Interface mutations in a minibinder against a pyridoxamine 5'-phosphate oxidase domain protein

Target sequence: MTTAEDTGTLAIPGSHLDLLTRPICGVFTTLLPDGQPQSSLVWIDHDGTFARVNTTLDRRKGRNLLRNPKVSLLVVDPDNTGRFIQVRGDAELVTDAAVEHLDELTRAYTDHPAYYGFVYPADQQGREQRVICRIHARRITLDAIHA

Starting binder sequence: GDEEAIKEMREILKFIAENSGVDVEEDVKFIFDNGFPPDAMDKAFDKMEDILDKLLEENPEKAEEIKKYKDLVARIETQFALWAADEAAKKKKQ

The target is a pyridoxamine 5'-phosphate oxidase N-terminal domain-containing protein from the Terrabacteria group. Its site combines a basic patch (R59, R60, K61, R63, R130), a largely nonpolar loop (Y115 to P121) and a hydrophobic surface at L41 and W43. The 94-residue binder sets helix 3 against the basic patch, with helices 2 and 4 alongside. All structures and binding effects are computed estimates awaiting experimental confirmation. Each step mutates the template, the best binder so far.

Step 1 changes D to S at position 39, A to G at 40, L to A at 82 and A to V at 85. Modelling suggests much poorer binding. No reliable pose emerges. The binder's D39 had paired with target R59 and R130 and hydrogen-bonded to Y115, so losing this carboxylate is a plausible cause, although it is not isolated.

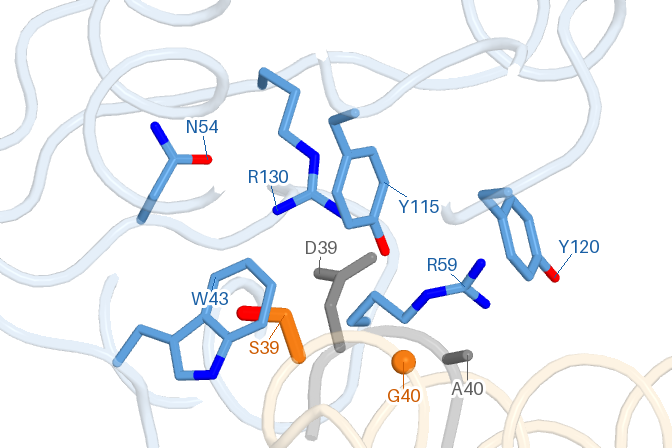
D to S at 39 and A to G at 40 near target R59, Y115, Y120 and R130, with old side chains gray, new ones orange and target residues blue. Dashes in these pictures mark polar contacts in a single prediction; the text counts only contacts that most of the models share.

Step 2 changes K to A at position 91 and K to H at 93, at the end of helix 4. Engineered into the template, these mutations roughly preserve predicted binding. Salt bridges to target D111 and D79 disappear, which suggests that these lysines contribute little. The template stays unchanged.

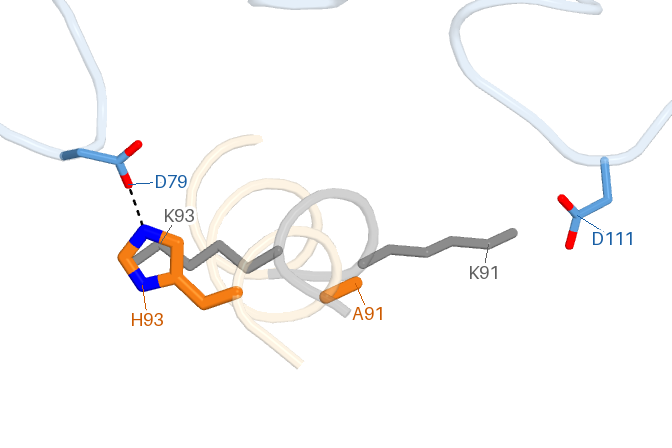
K to A at 91 and K to H at 93, with target D79 and D111.

Step 3 changes P to I at position 37, P to F at 38, D to W at 46 and K to N at 92. Should these be adopted, the target is expected to be held more weakly. The binder's I37 and F38 reach more target residues, but W46 loses a hydrogen bond to the backbone of target R60. Extra packing may not repay losing that bond and the prolines, which probably shape the start of helix 3. The variant is dropped.

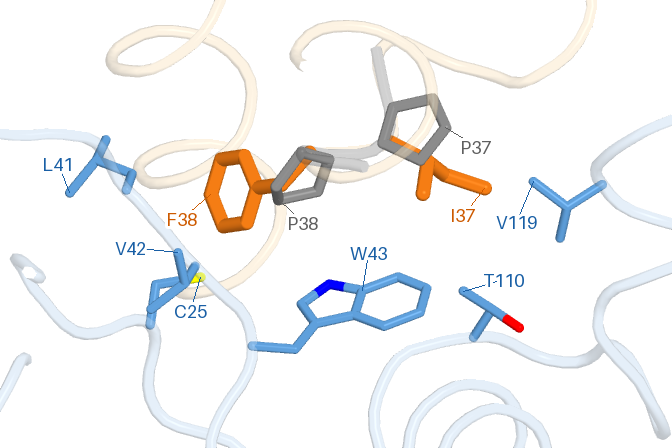
P to I at 37 and P to F at 38, with target L41, W43 and V119.

Step 4 changes P to G at position 37, K to E at 43, D to E at 50 and K to N at 62. This makes predicted binding far weaker, and the template stands. The variant cannot be placed with confidence. The binder's K43 had hydrogen-bonded to target Y120 and Q124, making its charge reversal one suspect among several.

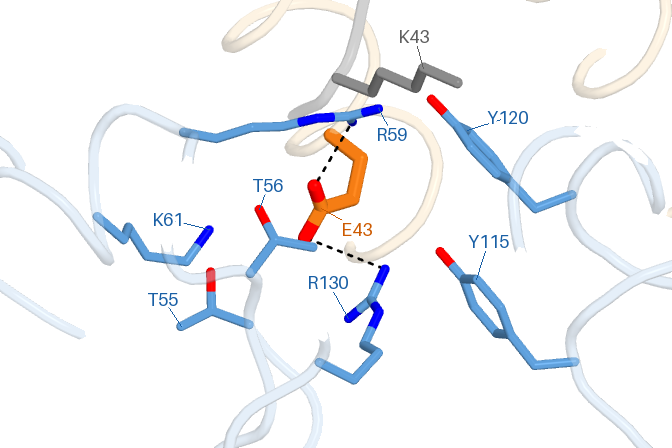
K to E at 43, with target R59, Y115 and Y120.

Step 5 changes F to L at position 30 and A to S at 88. The variant is predicted to bind better and becomes the template. On helix 2, the binder's L30 rests against target Y120 and P121 as phenylalanine did, so a ring seems unnecessary. Its S88 has no lasting contact, while P38 gains contact with target L41 and L82 loses it. These shifts do not clearly explain the gain.

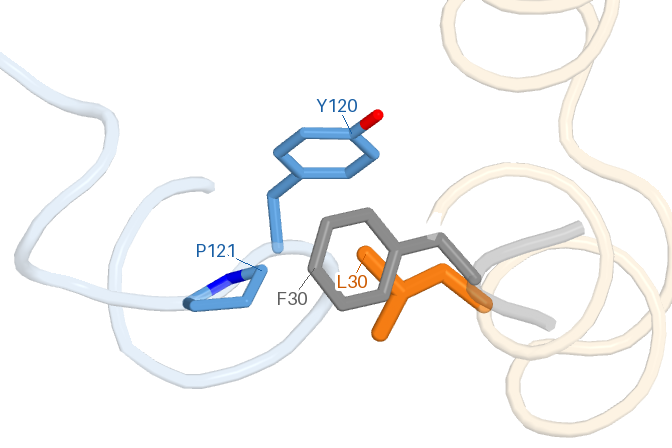
F to L at 30, with target Y120 and P121.

Step 6 changes K to E at position 43 and A to G at 74. The calculation suggests far poorer binding, and neither is kept. No dependable pose remains. The template's K43 forms a salt bridge with target E128, which glutamate would probably repel; glycine may also destabilize helix 4.

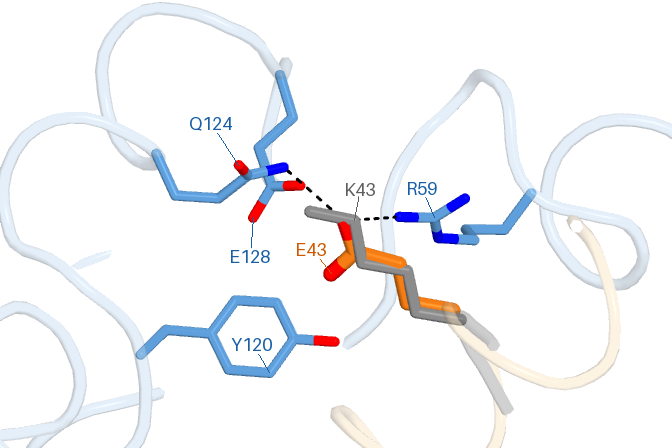
K to E at 43, with target R59, Y120, Q124 and E128.

Step 7 changes P to K at position 38, D to E at 39, E to R at 49 and D to I at 50. Built into the template, these mutations greatly loosen predicted binding and are discarded. The pose is uncertain. Adding positive charge and removing the partner of target R60 and R63 probably suits the basic patch poorly, and lysine is an unlikely match for target L41 and W43.

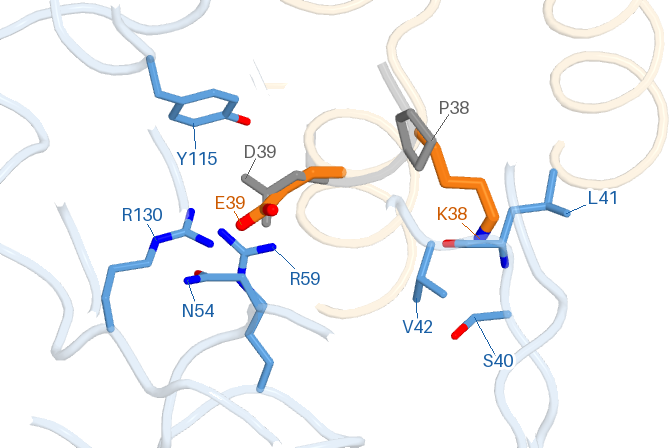
P to K at 38 and D to E at 39, laid onto the template's pose near target L41, R59 and R130.

Step 8 changes P to V at position 38 and D to Y at 39. If adopted, they would leave the target held far more weakly in the model, so the template stands. There is no trustworthy pose. Tyrosine is bulky and cannot replace the salt bridges to target R59 and R130, though losing the proline may also matter.

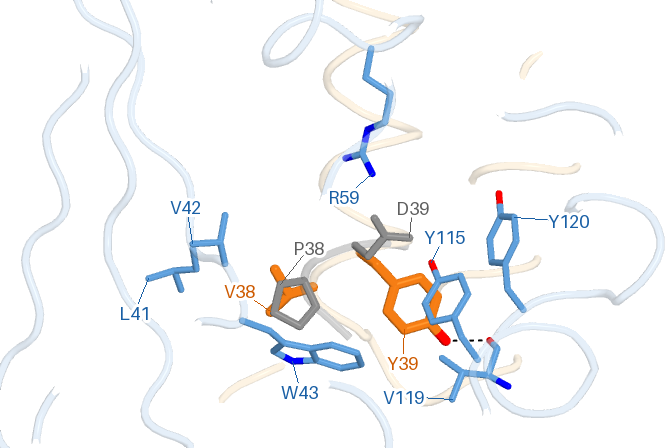
P to V at 38 and D to Y at 39, with target W43, R59 and Y115.

Step 9 changes E to D at position 26 and K to E at 43. The pair makes computed binding much weaker and is dropped. Again no pose is reliable. The mutation at 26 is conservative and affects no stable contact, so the evidence against glutamate at 43 strengthens.

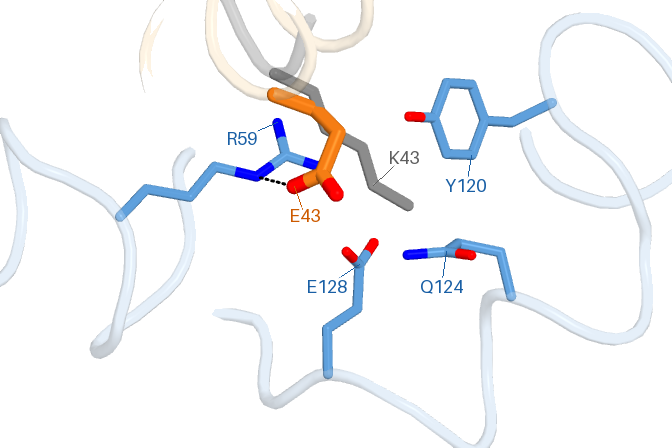
K to E at 43 among target R59, Y120, Q124 and E128.

Step 10 changes D to S at position 46 and Y to Q at 69. This variant has better predicted binding and is the new template. The binder's S46 retains the hydrogen bond to the backbone of target R60, which evidently needs no negative charge. Position 69 has no steady contact before or after, and the binder's D50 loses its bridge to target R60, so the contacts leave the gain unexplained.

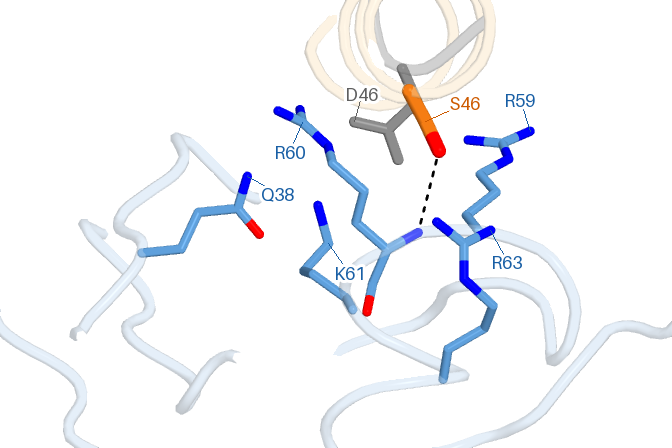
D to S at 46, with target R59, R60, K61 and R63.

Step 11 changes D to E at position 39 and K to L at 92. Modelling suggests essentially unchanged binding, and the template is retained. The binder's E39 keeps the bridges to target R59 and R130 but not the hydrogen bond to Y115, while its L92 meets target P23. Charge appears to matter more than exact length at 39.

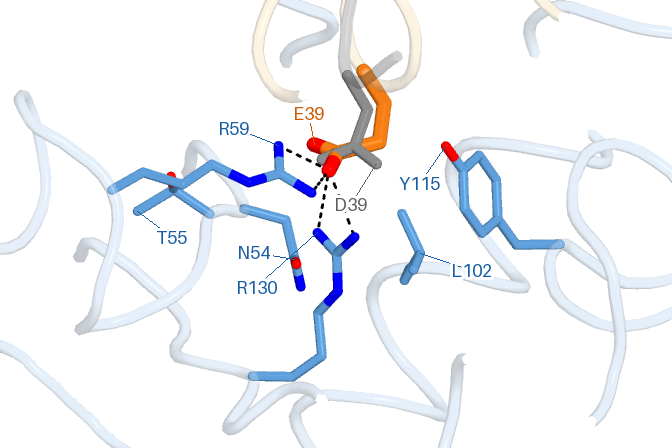
D to E at 39, with target R59, Y115 and R130.

Step 12 changes A to M at position 85, S to L at 88, K to R at 91 and K to A at 92. Introduced together, they tighten predicted binding and are carried forward. Glancing contacts along helix 4 become firmer: M85 lies against target L41, and L88 against target Y109. The binder's R91 contacts target Y109, hydrogen-bonds to the T110 backbone and pairs with D111. Alanine at 92 removes a positive charge near target R22. Any of these may contribute.

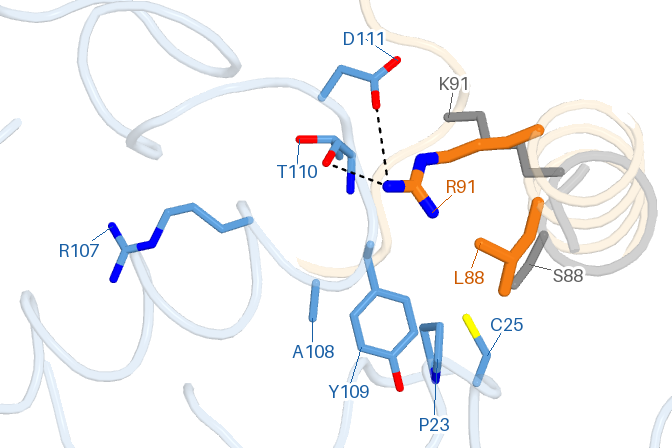
S to L at 88 and K to R at 91, with target Y109, T110 and D111.

Step 13 changes P to S at position 37 and A to E at 81. Were they adopted, the predicted hold on the target would be far weaker, so both are dropped. The binder's S37 loses contact with target V119. Its E81 gains a hydrogen bond to the backbone of target L41, but placing a charge on this hydrophobic strand may cost more than the bond returns.

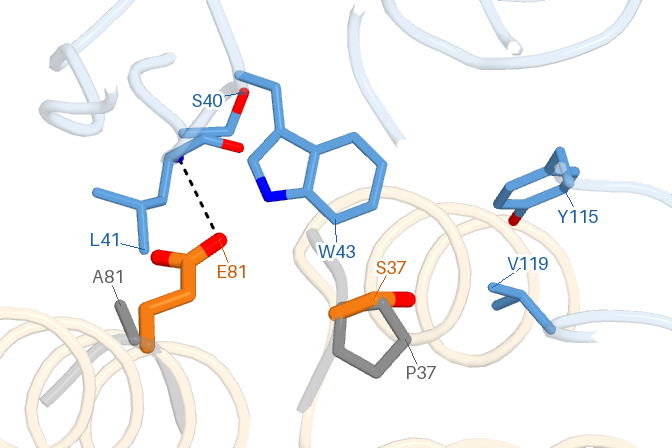
P to S at 37 and A to E at 81, with target L41, W43 and V119.

Step 14 changes L to A at position 30 and P to L at 37. This makes modelled binding much weaker, and the template stands. The binder's A30 no longer reaches target P121, while its L37 adds contact with target T110. Every variant replacing P37 has fared worse, hinting that its rigidity matters, although it is never mutated alone.

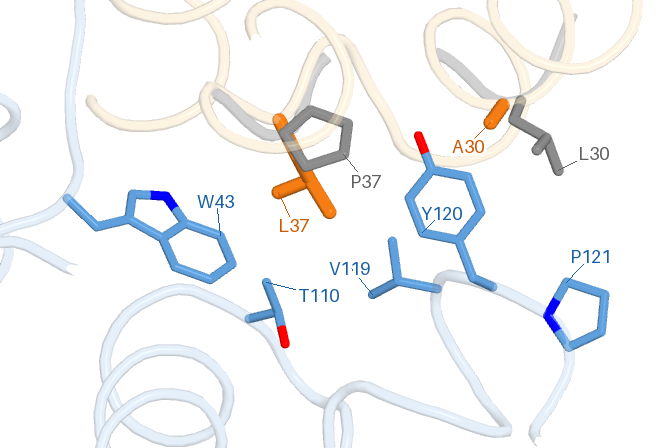
L to A at 30 and P to L at 37, with target W43, V119, Y120 and P121.

Step 15 changes D to E at position 27 and A to L at 40. The variant shows no clear gain or loss in predicted binding and is not kept. The binder's L40 adds packing against target V119, but its E27 leaves target Y120 and its K43 loses contacts with target Q124 and E128. These effects may cancel.

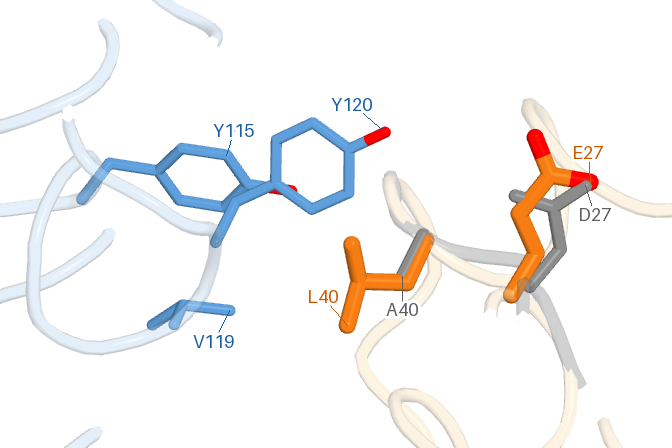
D to E at 27 and A to L at 40, with target Y115, V119 and Y120.

Step 16 changes E to S at position 77 and M to F at 85. The calculation suggests poorer binding, so the template remains. Serine gives up a salt bridge to target R60, and positions 81 and 85 both lose contact with target L41. A rigid ring may fit there less well than flexible methionine.

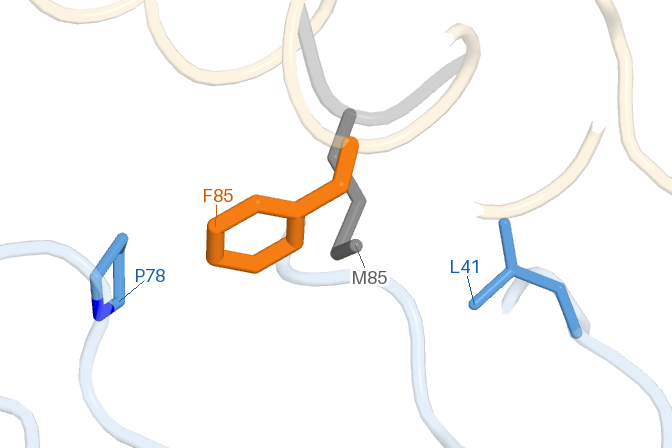
M to F at 85, with target L41 and P78.

Step 17 changes D to A at position 50 and R to K at 91. Placed in the template, the pair sharply loosens predicted binding and is rejected. Alanine removes the bridge to target R63. Lysine still pairs with target D111 but loses Y109 and T110, suggesting that arginine offers more than charge.

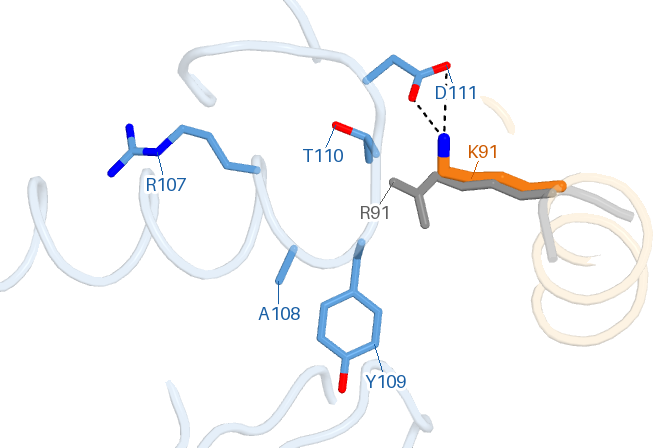
R to K at 91, with target Y109, T110 and D111.

Step 18 changes D to G at position 50 and A to S at 84. Should these be adopted, a weaker hold is predicted, so neither is kept. Position 84 still only grazes target L41. As in step 17, the bridge to target R63 and the bond from binder S46 to target R60 both vanish, pointing to the loss of D50 as the likelier cause.

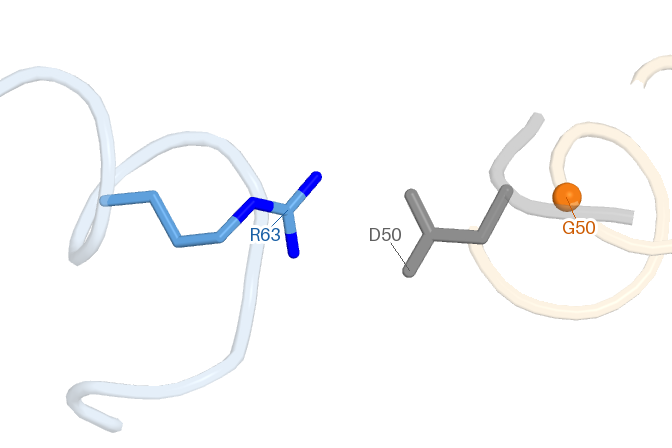
D to G at 50, with target R63.

The best design is the one from step 12, with predicted binding far better than the start and a confidently modelled interface. It carries L30, S46, Q69, M85, L88, R91 and A92.

Final binder sequence: GDEEAIKEMREILKFIAENSGVDVEEDVKLIFDNGFPPDAMDKAFSKMEDILDKLLEENPEKAEEIKKQKDLVARIETQFALWAMDELAKRAKQ

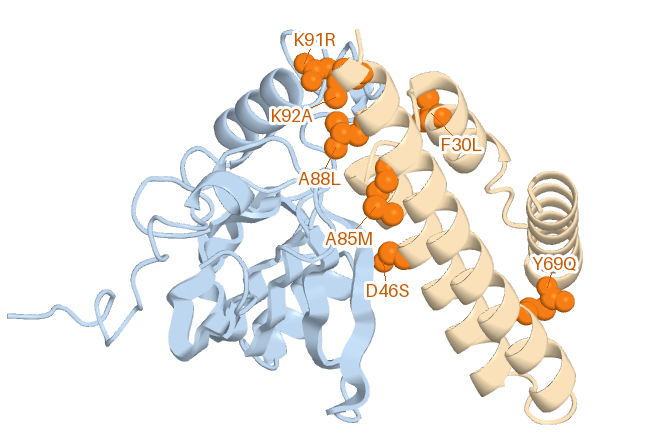
The final complex, with the target pale blue, the binder pale orange and side chains that differ from the start as orange spheres.

The predictions favor a binder that meets the target's basic patch with acids: aspartate or glutamate at 39 and aspartate at 50, supported by D42, E49 and E77. They favor lysine at 43, near target Q124 and E128, and a small hydrogen-bonding residue at 46. Nonpolar contact comes from leucine at 30, prolines at 37 and 38, alanine at 81, methionine at 85 and leucine at 88, while arginine at 91 engages target Y109 to D111. Because mutations came in groups, these individual preferences are inferences. The predictions argue against glutamate at 43, removing the acid at 39 or 50, replacing the prolines, shrinking 30 to alanine, and presenting a charge or a rigid ring to target L41 from helix 4.